Client: The target is a Myb-like domain-containing protein from the newt Pleurodeles waltl, perhaps one domain of it, and the binder is a nanobody. Numbering runs straight along each chain.
Target sequence: MDVPRGAGERAPAFTQEELEKLVEGVLPLYGRLYGRPEVQVSTHQRRAHWHAIAKEVWTLGVYNRQSTHCRKRWEDRRRWARKITEALLGKSSQSGRGDRRALTPLMRRILAVAYPDMDGRLKATQQSQGGTHRPYFCLEG
Starting nanobody: EVQLVESGGGLVQAGGSLRLSCVASGITVSSSPIAWYRQPPGNERDWVATIYKSMIIFADSVKGRFTVSRDNAKNTLYLQMNSLEPEDTATYYCWDDRRSIWGQGTLVTVSS

Predicted structure:
Amino acid sequence: MDVPRGAGERAPAFTQEELEKLVEGVLPLYGRLYGRPEVQVSTHQRRAHWHAIAKEVWTLGVYNRQSTHCRKRWEDRRRWARKITEALLGKSSQSGRGDRRALTPLMRRILAVAYPDMDGRLKATQQSQGGTHRPYFCLEG
Amino acid sequence: EVQLVESGGGLVQAGGSLRLSCVASGITVSSSPIAWYRQPPGNERDWVATIYKSMIIFADSVKGRFTVSRDNAKNTLYLQMNSLEPEDTATYYCWDDRRSIWGQGTLVTVSS
């Protein structure tokens, strides 16, 4: 009974506004949270980033989420975005079974940072379907 | 080729202000999380701030004194540094987080 929020009760589900704030906090810090060889970030610094992200989510005043819950919720959303996109891109899954409706604008923002190759492939698919004209160009490096 | 080029560094008195620029080529600056880092003489690079889309996050040491903005027409990111202190002396770098690319850096010296 030491933690005041949710004293023995389950925390409520994240609202859409909380999810958006959470993702907006993670994306600019993604490389620091999940590693790049060129950028050294200590365990202490990563924890401080997650704490700061949780504080930003709390500015909405909905529920004072622990940083570990914010990290877990983010990782679930990232995993979900990846799986939906793999189904949409995979030939064996058929697009109908991948449930295109579940790939929200927020998930597309996740893909752009966390899975840029998949994001590029998805945009190419949308280009071929006659959507918005200026397609994502795959720049060869 | 993707490149980031910093400019605007120089010598400034304590309490003064300076604006750094980071010009991107080969990418749209808004397409990646772009960060400012700084490396004080003889030290490791420290994270300063990151911008992605409309989201901006700062290190605690510069919060309230530094701001970041973007000019999409010029494909340029800015770091506005106010109330500068000698501890802000460093080489300042842009970093493209998606592509793991550093700029060449621009030196800022804050004198007492």
């Amino acid at each position: 009974m030491d933690v005041p929020r949710g004293a023995g009760e389950r925390a409520p589900a994240f609202t859409q506004e909380e999810l958006e704030k959470l993702v907006e906090g993670v994306l600019p810090l993604y490389g620091r949270l999940y590693g790049r060889p060129e950028v050294q970030v200590s365990t202490h610094q990563r924890r401080a980033h997650w704490h700061a992200i949780a504080k930003e989510v709390w500015t909405l005043g909905v529920y004072n989420r622990q940083s570990t819950h914010c990290r877990k919720r983010w990782e679930d959303r990232r995993r979900w975005a990846r799986k939906i996109t793999e189904a949409l891109l995979g030939k064996s899954s058929q697009s109908g079974r991948g449930d295109r409706r579940a790939l929200t604008p927020l998930m597309r923002r996740i893909l752009a940072v966390a899975y840029p190759d998949m994001d590029g492939r998805l945009k190419a698919t949308q280009q071929s379907q006659g959507g918005t004209h200026r397609p994502y160009f795959c720049l060869e490096g | 080729e993707v490149q980031l080029v910093e400019s605007g560094g120089g010598l400034v008195q304590a309490g003064g202000s300076l604006r750094l620029s980071c010009v991107a080529s080969g990418i749209t600056v808004s397409s990646s999380p772009i960060a400012w880092y700084r490396q004080p003489p003889g030290n490791e690079r420290d994270w300063v701030a990151t911008i992605y889309k409309s989201m901006i996050i700062f290190a605690d040491s510069v919060k309230g004194r530094f701001t970041v903005s973007r000019d999409n027409a010029k494909n340029t990111l800015y770091l506005q540094m106010n109330s500068l202190e000698p501890e802000d002396t460093a080489t300042y770098y842009c970093w493209d987080d998606r592509r793991s690319i550093w700029g060449q850096g621009t030196l800022v010296t804050v004198s007492s």
How does the starting design sit?

Consultant: It covers two target helices and the loops beside them. All of this, poses and binding effects alike, is computed; it is plausible, but nothing has been measured. In the model, binder Pro33, Thr50, Tyr52, Met55 and Ile57 gather around target Pro28, with Met55 also reaching Glu24 and Ile57 reaching Leu29. Binder Trp47 covers target Leu29, Arg32 and His49. Binder Trp95 and Trp102 lie against target Val39, and binder Asp97 pairs with target Arg36. This design is the first template.

Client: Take that acid first. Asp97 in CDR3 forms a salt bridge with target Arg36, and also hydrogen-bonds to Arg36 and to the backbone of target Gly31. What does D97E do, keeping the charge on a longer side chain?

Consultant: It is expected to be a weaker binder, so the template stays. The pose shifts, and Glu97 now pairs with target Arg32 instead of Arg36. Binder Tyr37 also loses target Val39. The extra length probably upsets an arrangement that suits Asp.

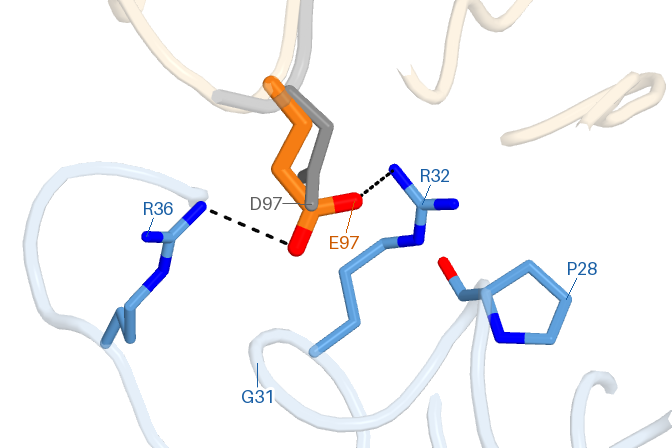
D97E, with the old side chain in gray, the new one in orange and target Pro28, Gly31, Arg32 and Arg36 in blue. Dashes in these pictures mark polar contacts in a single prediction; only those that persist from model to model count as bonds in the text.

Client: The next step joins two swaps, M55I + S100A. Met55 in CDR2 touches target Glu24 and Pro28, while Ser100 in CDR3 rests on target Glu38. What happens?

Consultant: The modelled interface improves, and the double variant becomes the template. Ile55 keeps both of Met55's contacts, whereas Ala100 has little left with Glu38. Ile is stiffer than Met, which may help, but the swaps were made together and neither can be credited alone.

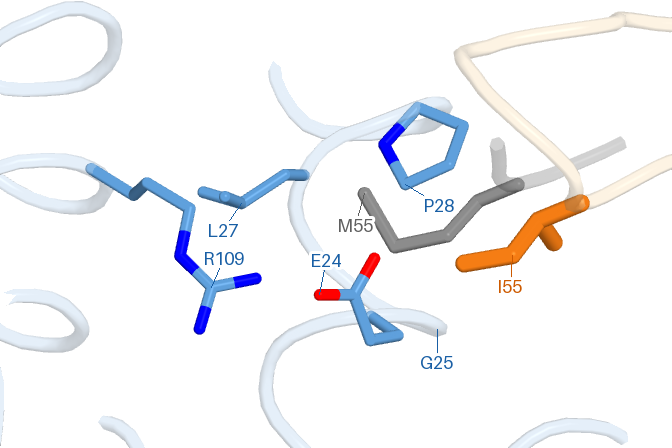
M55I from the double swap, near target Glu24, Gly25, Leu27, Pro28 and Arg109.

Client: On this new template, Asp97 keeps its salt bridge with target Arg36. How does D97E do here?

Consultant: Again a weaker binder is expected, and the template is unchanged. Glu97 holds Arg36 and adds contacts with target Pro28, Tyr30 and the Gly31 backbone. Elsewhere the shifted pose costs Tyr37 its contacts with target Arg32 and Val39, and Ile57 its contact with Pro28. Those losses may outweigh the local gains.

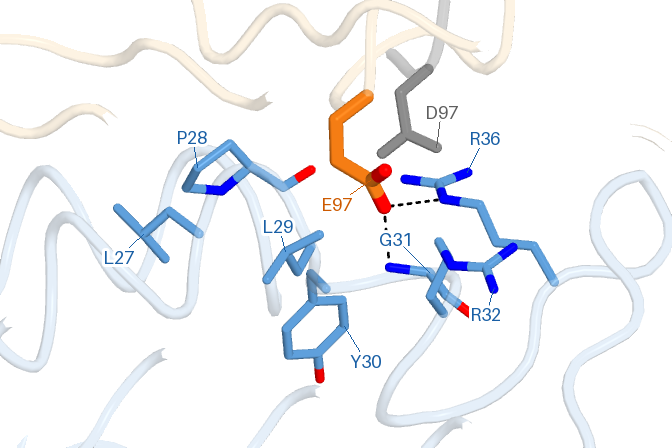
D97E on the second template, with target residues from Leu27 to Arg32 and Arg36.

Client: Thr50 in CDR2 sits against target Pro28. Would T50L, a larger and purely greasy side chain, suit that spot?

Consultant: The modelled interface deteriorates badly, so Thr50 stays. The prediction no longer settles on a reliable placement, and no new contacts can be read from it. Leu may simply be too bulky or too greasy here.

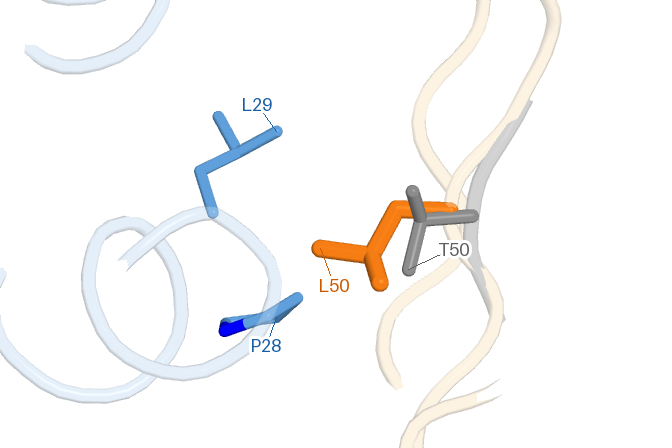
T50L, shown beside target Pro28 and Leu29.

Client: Now a pair in CDR2: Y52Q + I55L. Tyr52 covers target Leu27 and Pro28, and Ile55 covers Glu24 and Pro28. What follows?

Consultant: A far weaker binder is expected, and the template holds. The pose can't be trusted, so the contacts give no explanation. Gln does trade an aromatic ring for a polar chain beside greasy target residues, but the blame can't be divided between the two swaps.

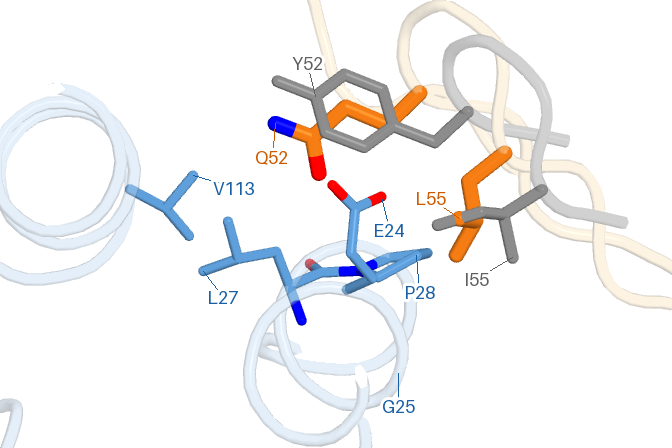
Y52Q + I55L, near target Glu24, Gly25, Leu27, Pro28 and Val113.

Client: What about Y52F alone? It keeps the ring over target Leu27 and Pro28 and drops only the hydroxyl.

Consultant: Even so, the modelled interface deteriorates sharply, and Tyr52 remains. Phe52 still touches Leu27 and Pro28, but the pose shifts and Ile57 comes away from Pro28. That one lost contact hardly accounts for so large a drop.

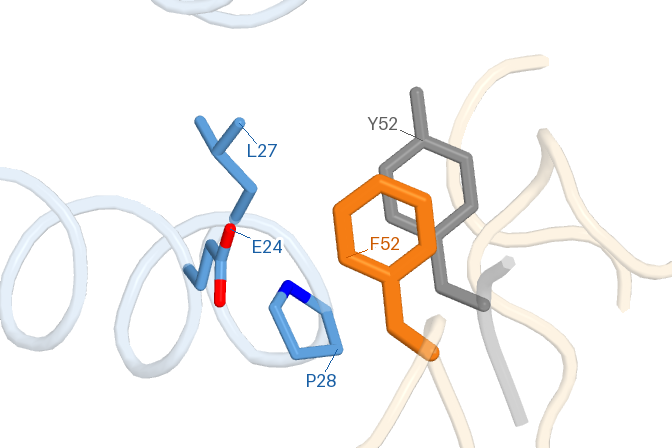
Y52F, with target Glu24, Leu27 and Pro28.

Client: Back to Asp97 and its salt bridge with target Arg36. D97N keeps the size almost the same but removes the charge. Does that matter?

Consultant: Greatly, according to the prediction: the variant is expected to be a far weaker binder, and the template keeps Asp. No dependable pose emerges. Asn is neutral and cannot form a salt bridge with Arg36, which is the likely reason.

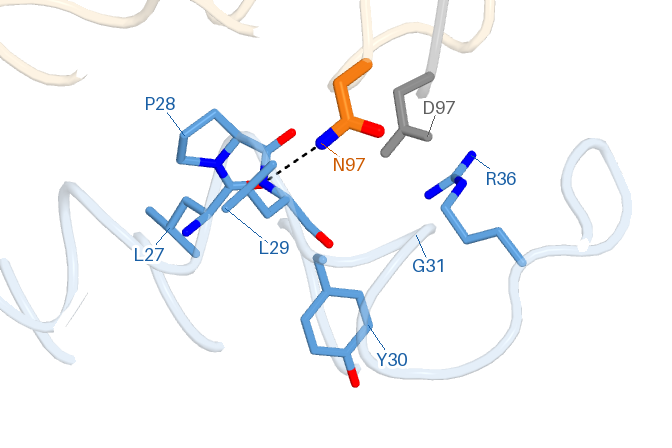
D97N, with target residues from Leu27 to Gly31 and Arg36.

Client: Ile57 in CDR2 packs against target Pro28 and Leu29. What does I57V do, trimming the side chain slightly?

Consultant: The modelled interface improves, so Val57 enters the template. It touches the same two residues as Ile57 did. The slimmer side chain may fit better, though the contact list itself shows no reason for the gain.

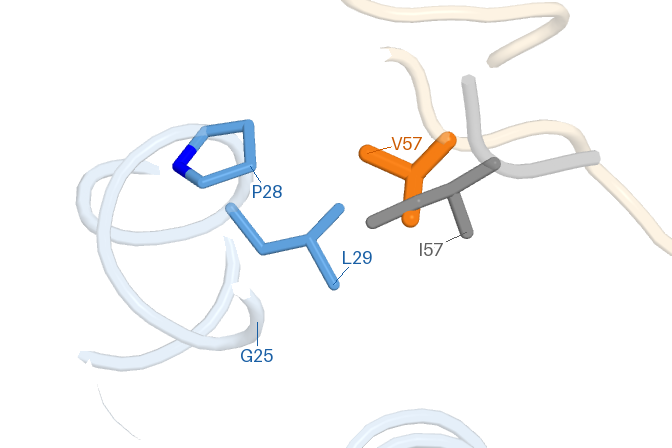
I57V, beside target Gly25, Pro28 and Leu29.

Client: Tyr52 now touches target Leu27, Pro28 and Val113. Can Y52L replace the ring with a branched greasy chain?

Consultant: No real difference is expected in binding, and the template keeps Tyr. Leu52 holds Leu27 and Pro28 but gives up Val113, and Trp102 loses target Val39. Leu's greasy character probably preserves enough of the packing to make up for the missing ring.

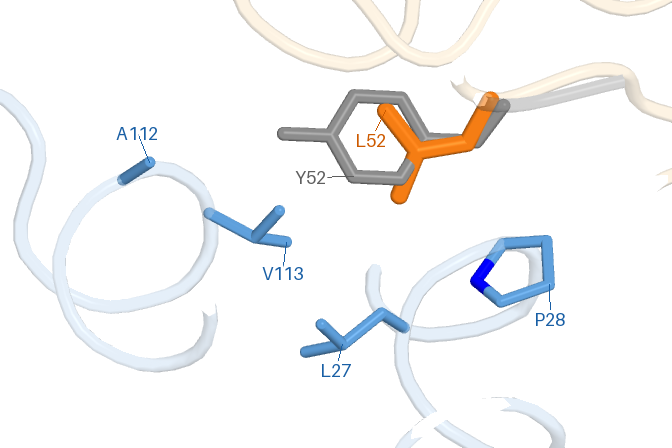
Y52L, with target Leu27, Pro28, Ala112 and Val113.

Client: With Val57 in place, Asp97 hydrogen-bonds to the backbone of target Gly31, and its own backbone bonds to Arg36. What does D97E do in this setting?

Consultant: This time it is expected to be a far stronger binder, and Glu97 joins the template. Glu97 forms salt bridges with both target Arg32 and Arg36. The pose shifts too: Trp47 moves from Leu29 and Arg32 to target Gln45, and Thr50 leaves Pro28 to hydrogen-bond with His49. One acid answering two positive charges is a plausible reason. The same swap disappointed on both earlier templates, so its value seems to depend on the surroundings.

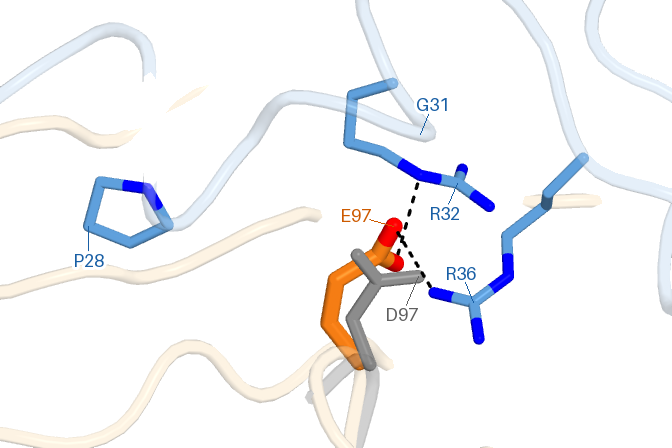
D97E on the Val57 template, with target Pro28, Gly31, Arg32 and Arg36.

Client: Thr50 now packs against target His49 and hydrogen-bonds to it. How does T50I fare?

Consultant: The modelled interface deteriorates severely, and Thr50 stays. Ile50 turns to target Leu29 and Arg32. Binder Asp60 also loses its hydrogen bond to target His44. Ile has no hydroxyl, so the bond to His49 cannot form, which probably contributes.

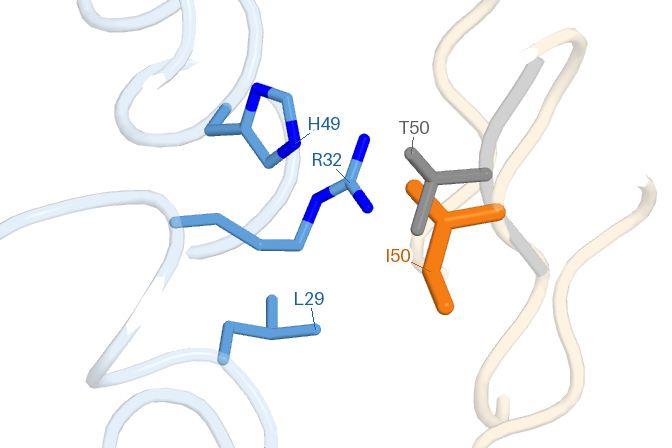
T50I, with target Leu29, Arg32 and His49.

Client: Another pair: P33E + Y52D. Pro33 in CDR1 and Tyr52 both rest on target Pro28. Can acids work there?

Consultant: The prediction says a far weaker binder, so the template is untouched. No trustworthy pose results. Two charged side chains are a poor match for greasy Pro28, a likely cause, though the swaps were not separated.

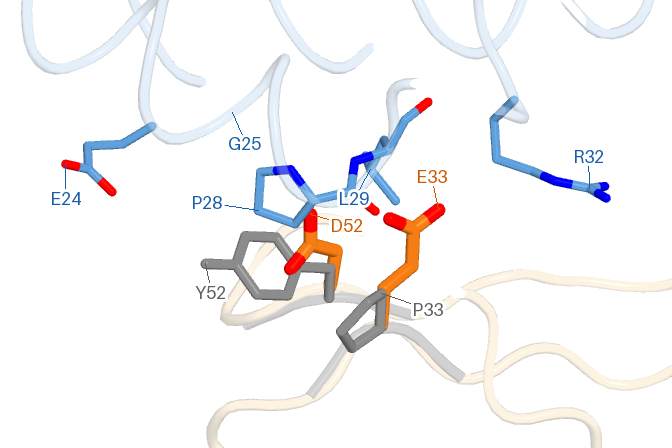
P33E + Y52D, near target Glu24, Gly25, Pro28, Leu29 and Arg32.

Client: Next, S54K + E97W. Ser54 in CDR2 hydrogen-bonds to target Glu56, and Glu97 holds the salt bridges to target Arg32 and Arg36. What changes?

Consultant: Nearly everything, and the variant is expected to be a far weaker binder; the template stands. The nanobody adopts a different pose. Lys54 finds no lasting partner, while Trp97 lies against target Tyr30, Gly31 and Arg36. Losing the acid between two arginines probably hurts, but the share due to Lys54 is unknown.

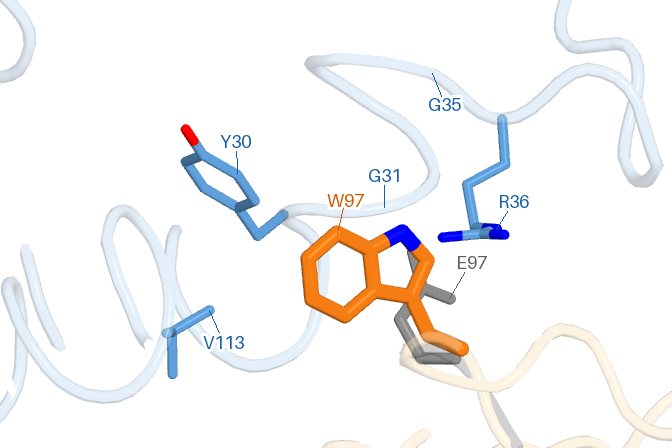
E97W from the double swap, with target Tyr30, Gly31, Gly35, Arg36 and Val113.

Client: T50S keeps a hydroxyl at position 50, where Thr50 bonds to target His49. Is that enough?

Consultant: Apparently not: the modelled interface deteriorates heavily, and Thr50 is retained. Ser50 bonds to the backbone of target Pro28 instead of to His49. As the pose shifts, Trp47 leaves Gln45 and Ser54 loses Glu56. Ser lacks Thr's methyl group, so it may be held in place less firmly.

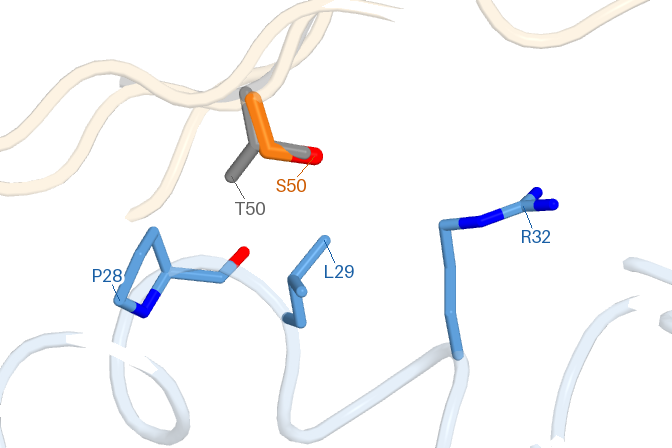
T50S, with target Pro28, Leu29 and Arg32.

Client: Val57 now sits on target Ala48 and His49. What does the longer, more flexible side chain of V57M do?

Consultant: It is expected to make a far weaker binder, so Val57 stays. Met57 reaches target Leu29 and Ala52 instead. In the shifted pose Thr50 loses His49, and Glu97 loses its salt bridge with Arg32. Met's extra length is the likely trouble.

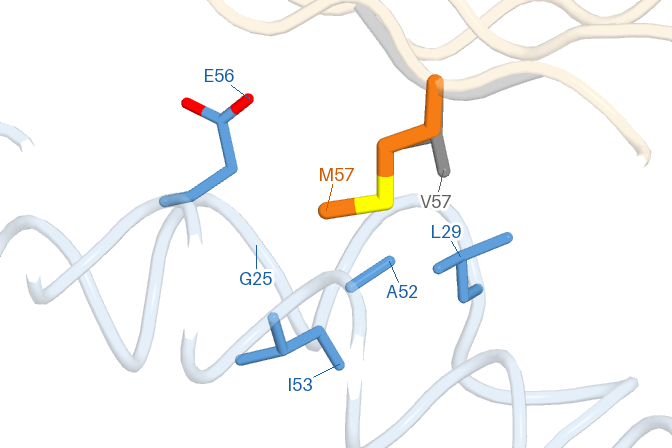
V57M, with target Gly25, Leu29, Ala52, Ile53 and Glu56.

Client: Tyr52 touches only target Pro28 on this template. Does Y52M, greasy but not aromatic, serve as well?

Consultant: The modelled interface deteriorates markedly, and Tyr52 stays. Met52 still packs on Pro28, yet the pose shifts, Trp47 leaves Gln45 and Thr50 loses His49. The damage appears around position 52 rather than at it, and the contacts don't show why.

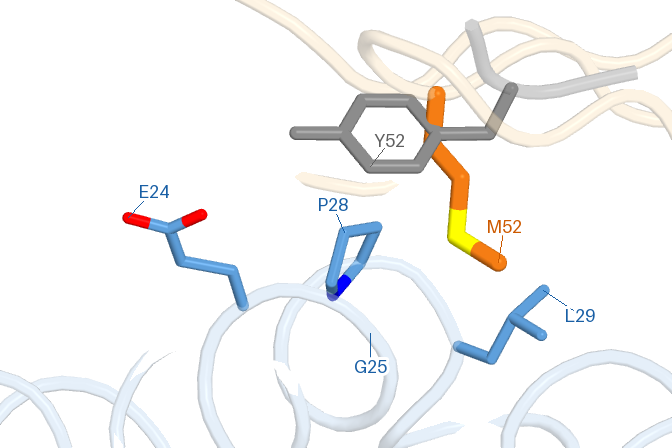
Y52M, with target Glu24, Gly25, Pro28 and Leu29.

Client: And E97Y, on its own? Glu97 has those salt bridges to target Arg32 and Arg36.

Consultant: A much weaker binder is predicted, and the template keeps Glu97. No reliable pose remains. Tyr is neutral at this pH and can't replace the salt bridges, which probably explains much of the loss.

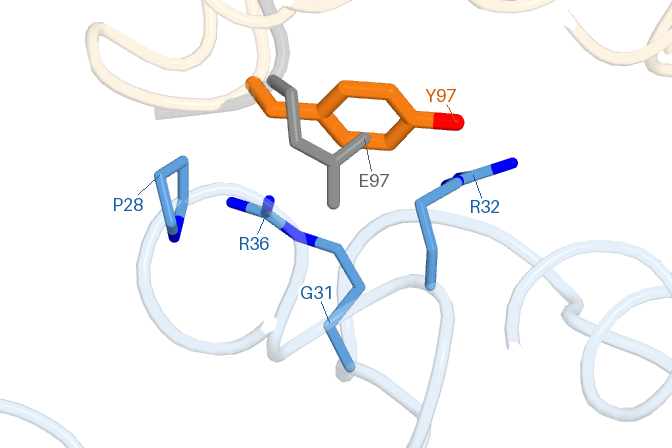
E97Y, with target Pro28, Gly31, Arg32 and Arg36.

Client: One more ring at position 52: Y52H, where Tyr52 rests on target Pro28?

Consultant: Here too the modelled interface deteriorates greatly, so Tyr52 is kept. His52 still touches Pro28, but Glu97 loses its salt bridge with target Arg32. His is smaller and more polar than Tyr, which may suit Pro28 less well.

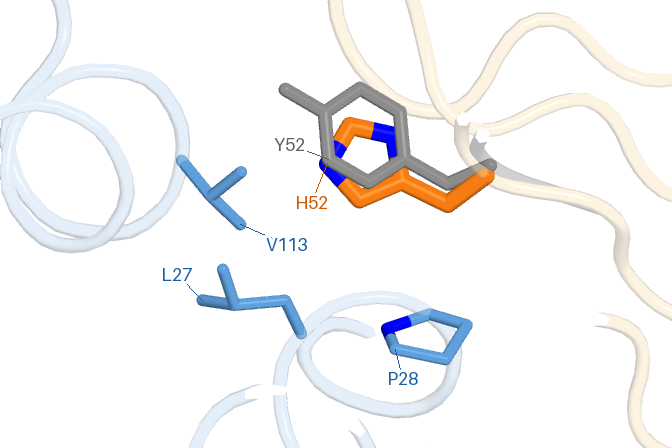
Y52H, with target Leu27, Pro28 and Val113.

Client: Where does that leave the design?

Consultant: That was the last step. The overall best is the template with Glu97, carrying M55I + S100A + I57V + D97E, and it is expected to be a far stronger binder than the start.
Final nanobody: EVQLVESGGGLVQAGGSLRLSCVASGITVSSSPIAWYRQPPGNERDWVATIYKSIIVFADSVKGRFTVSRDNAKNTLYLQMNSLEPEDTATYYCWDERRAIWGQGTLVTVSS

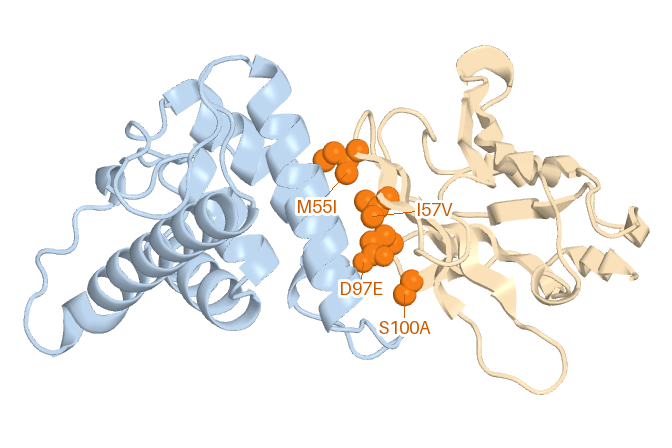
The whole final complex, target in pale blue and nanobody in pale orange, with the side chains that differ from the start as orange spheres.

Client: What, then, does this target want from a binder?

Consultant: The predictions favor an acid at position 97, facing target Arg32 and Arg36. Neutral Asn and Tyr both fare far worse, as does Trp alongside S54K. Glu surpasses Asp only once Val57 is present, so length should be judged in context. Position 50 favors Thr, small with both a methyl and a hydroxyl, near target His49; Leu, Ile and Ser all lose heavily. Position 57 favors compact, branched Val over Ile, and long Met is best avoided.

At position 52, beside target Pro28, Tyr is the safest choice. Leu matched it on an earlier template, but Phe, Met and His fell far behind, and Gln and Asp did so in pairs. Ile55 and Ala100 came in together, so their separate worth is open. Binder Trp47, Trp95 and Trp102 supply broad aromatic contacts in the model, and Tyr37 and Asp60 add hydrogen bonds to target Arg32 and His44. None of those five was varied, so keeping them is prudent rather than proven.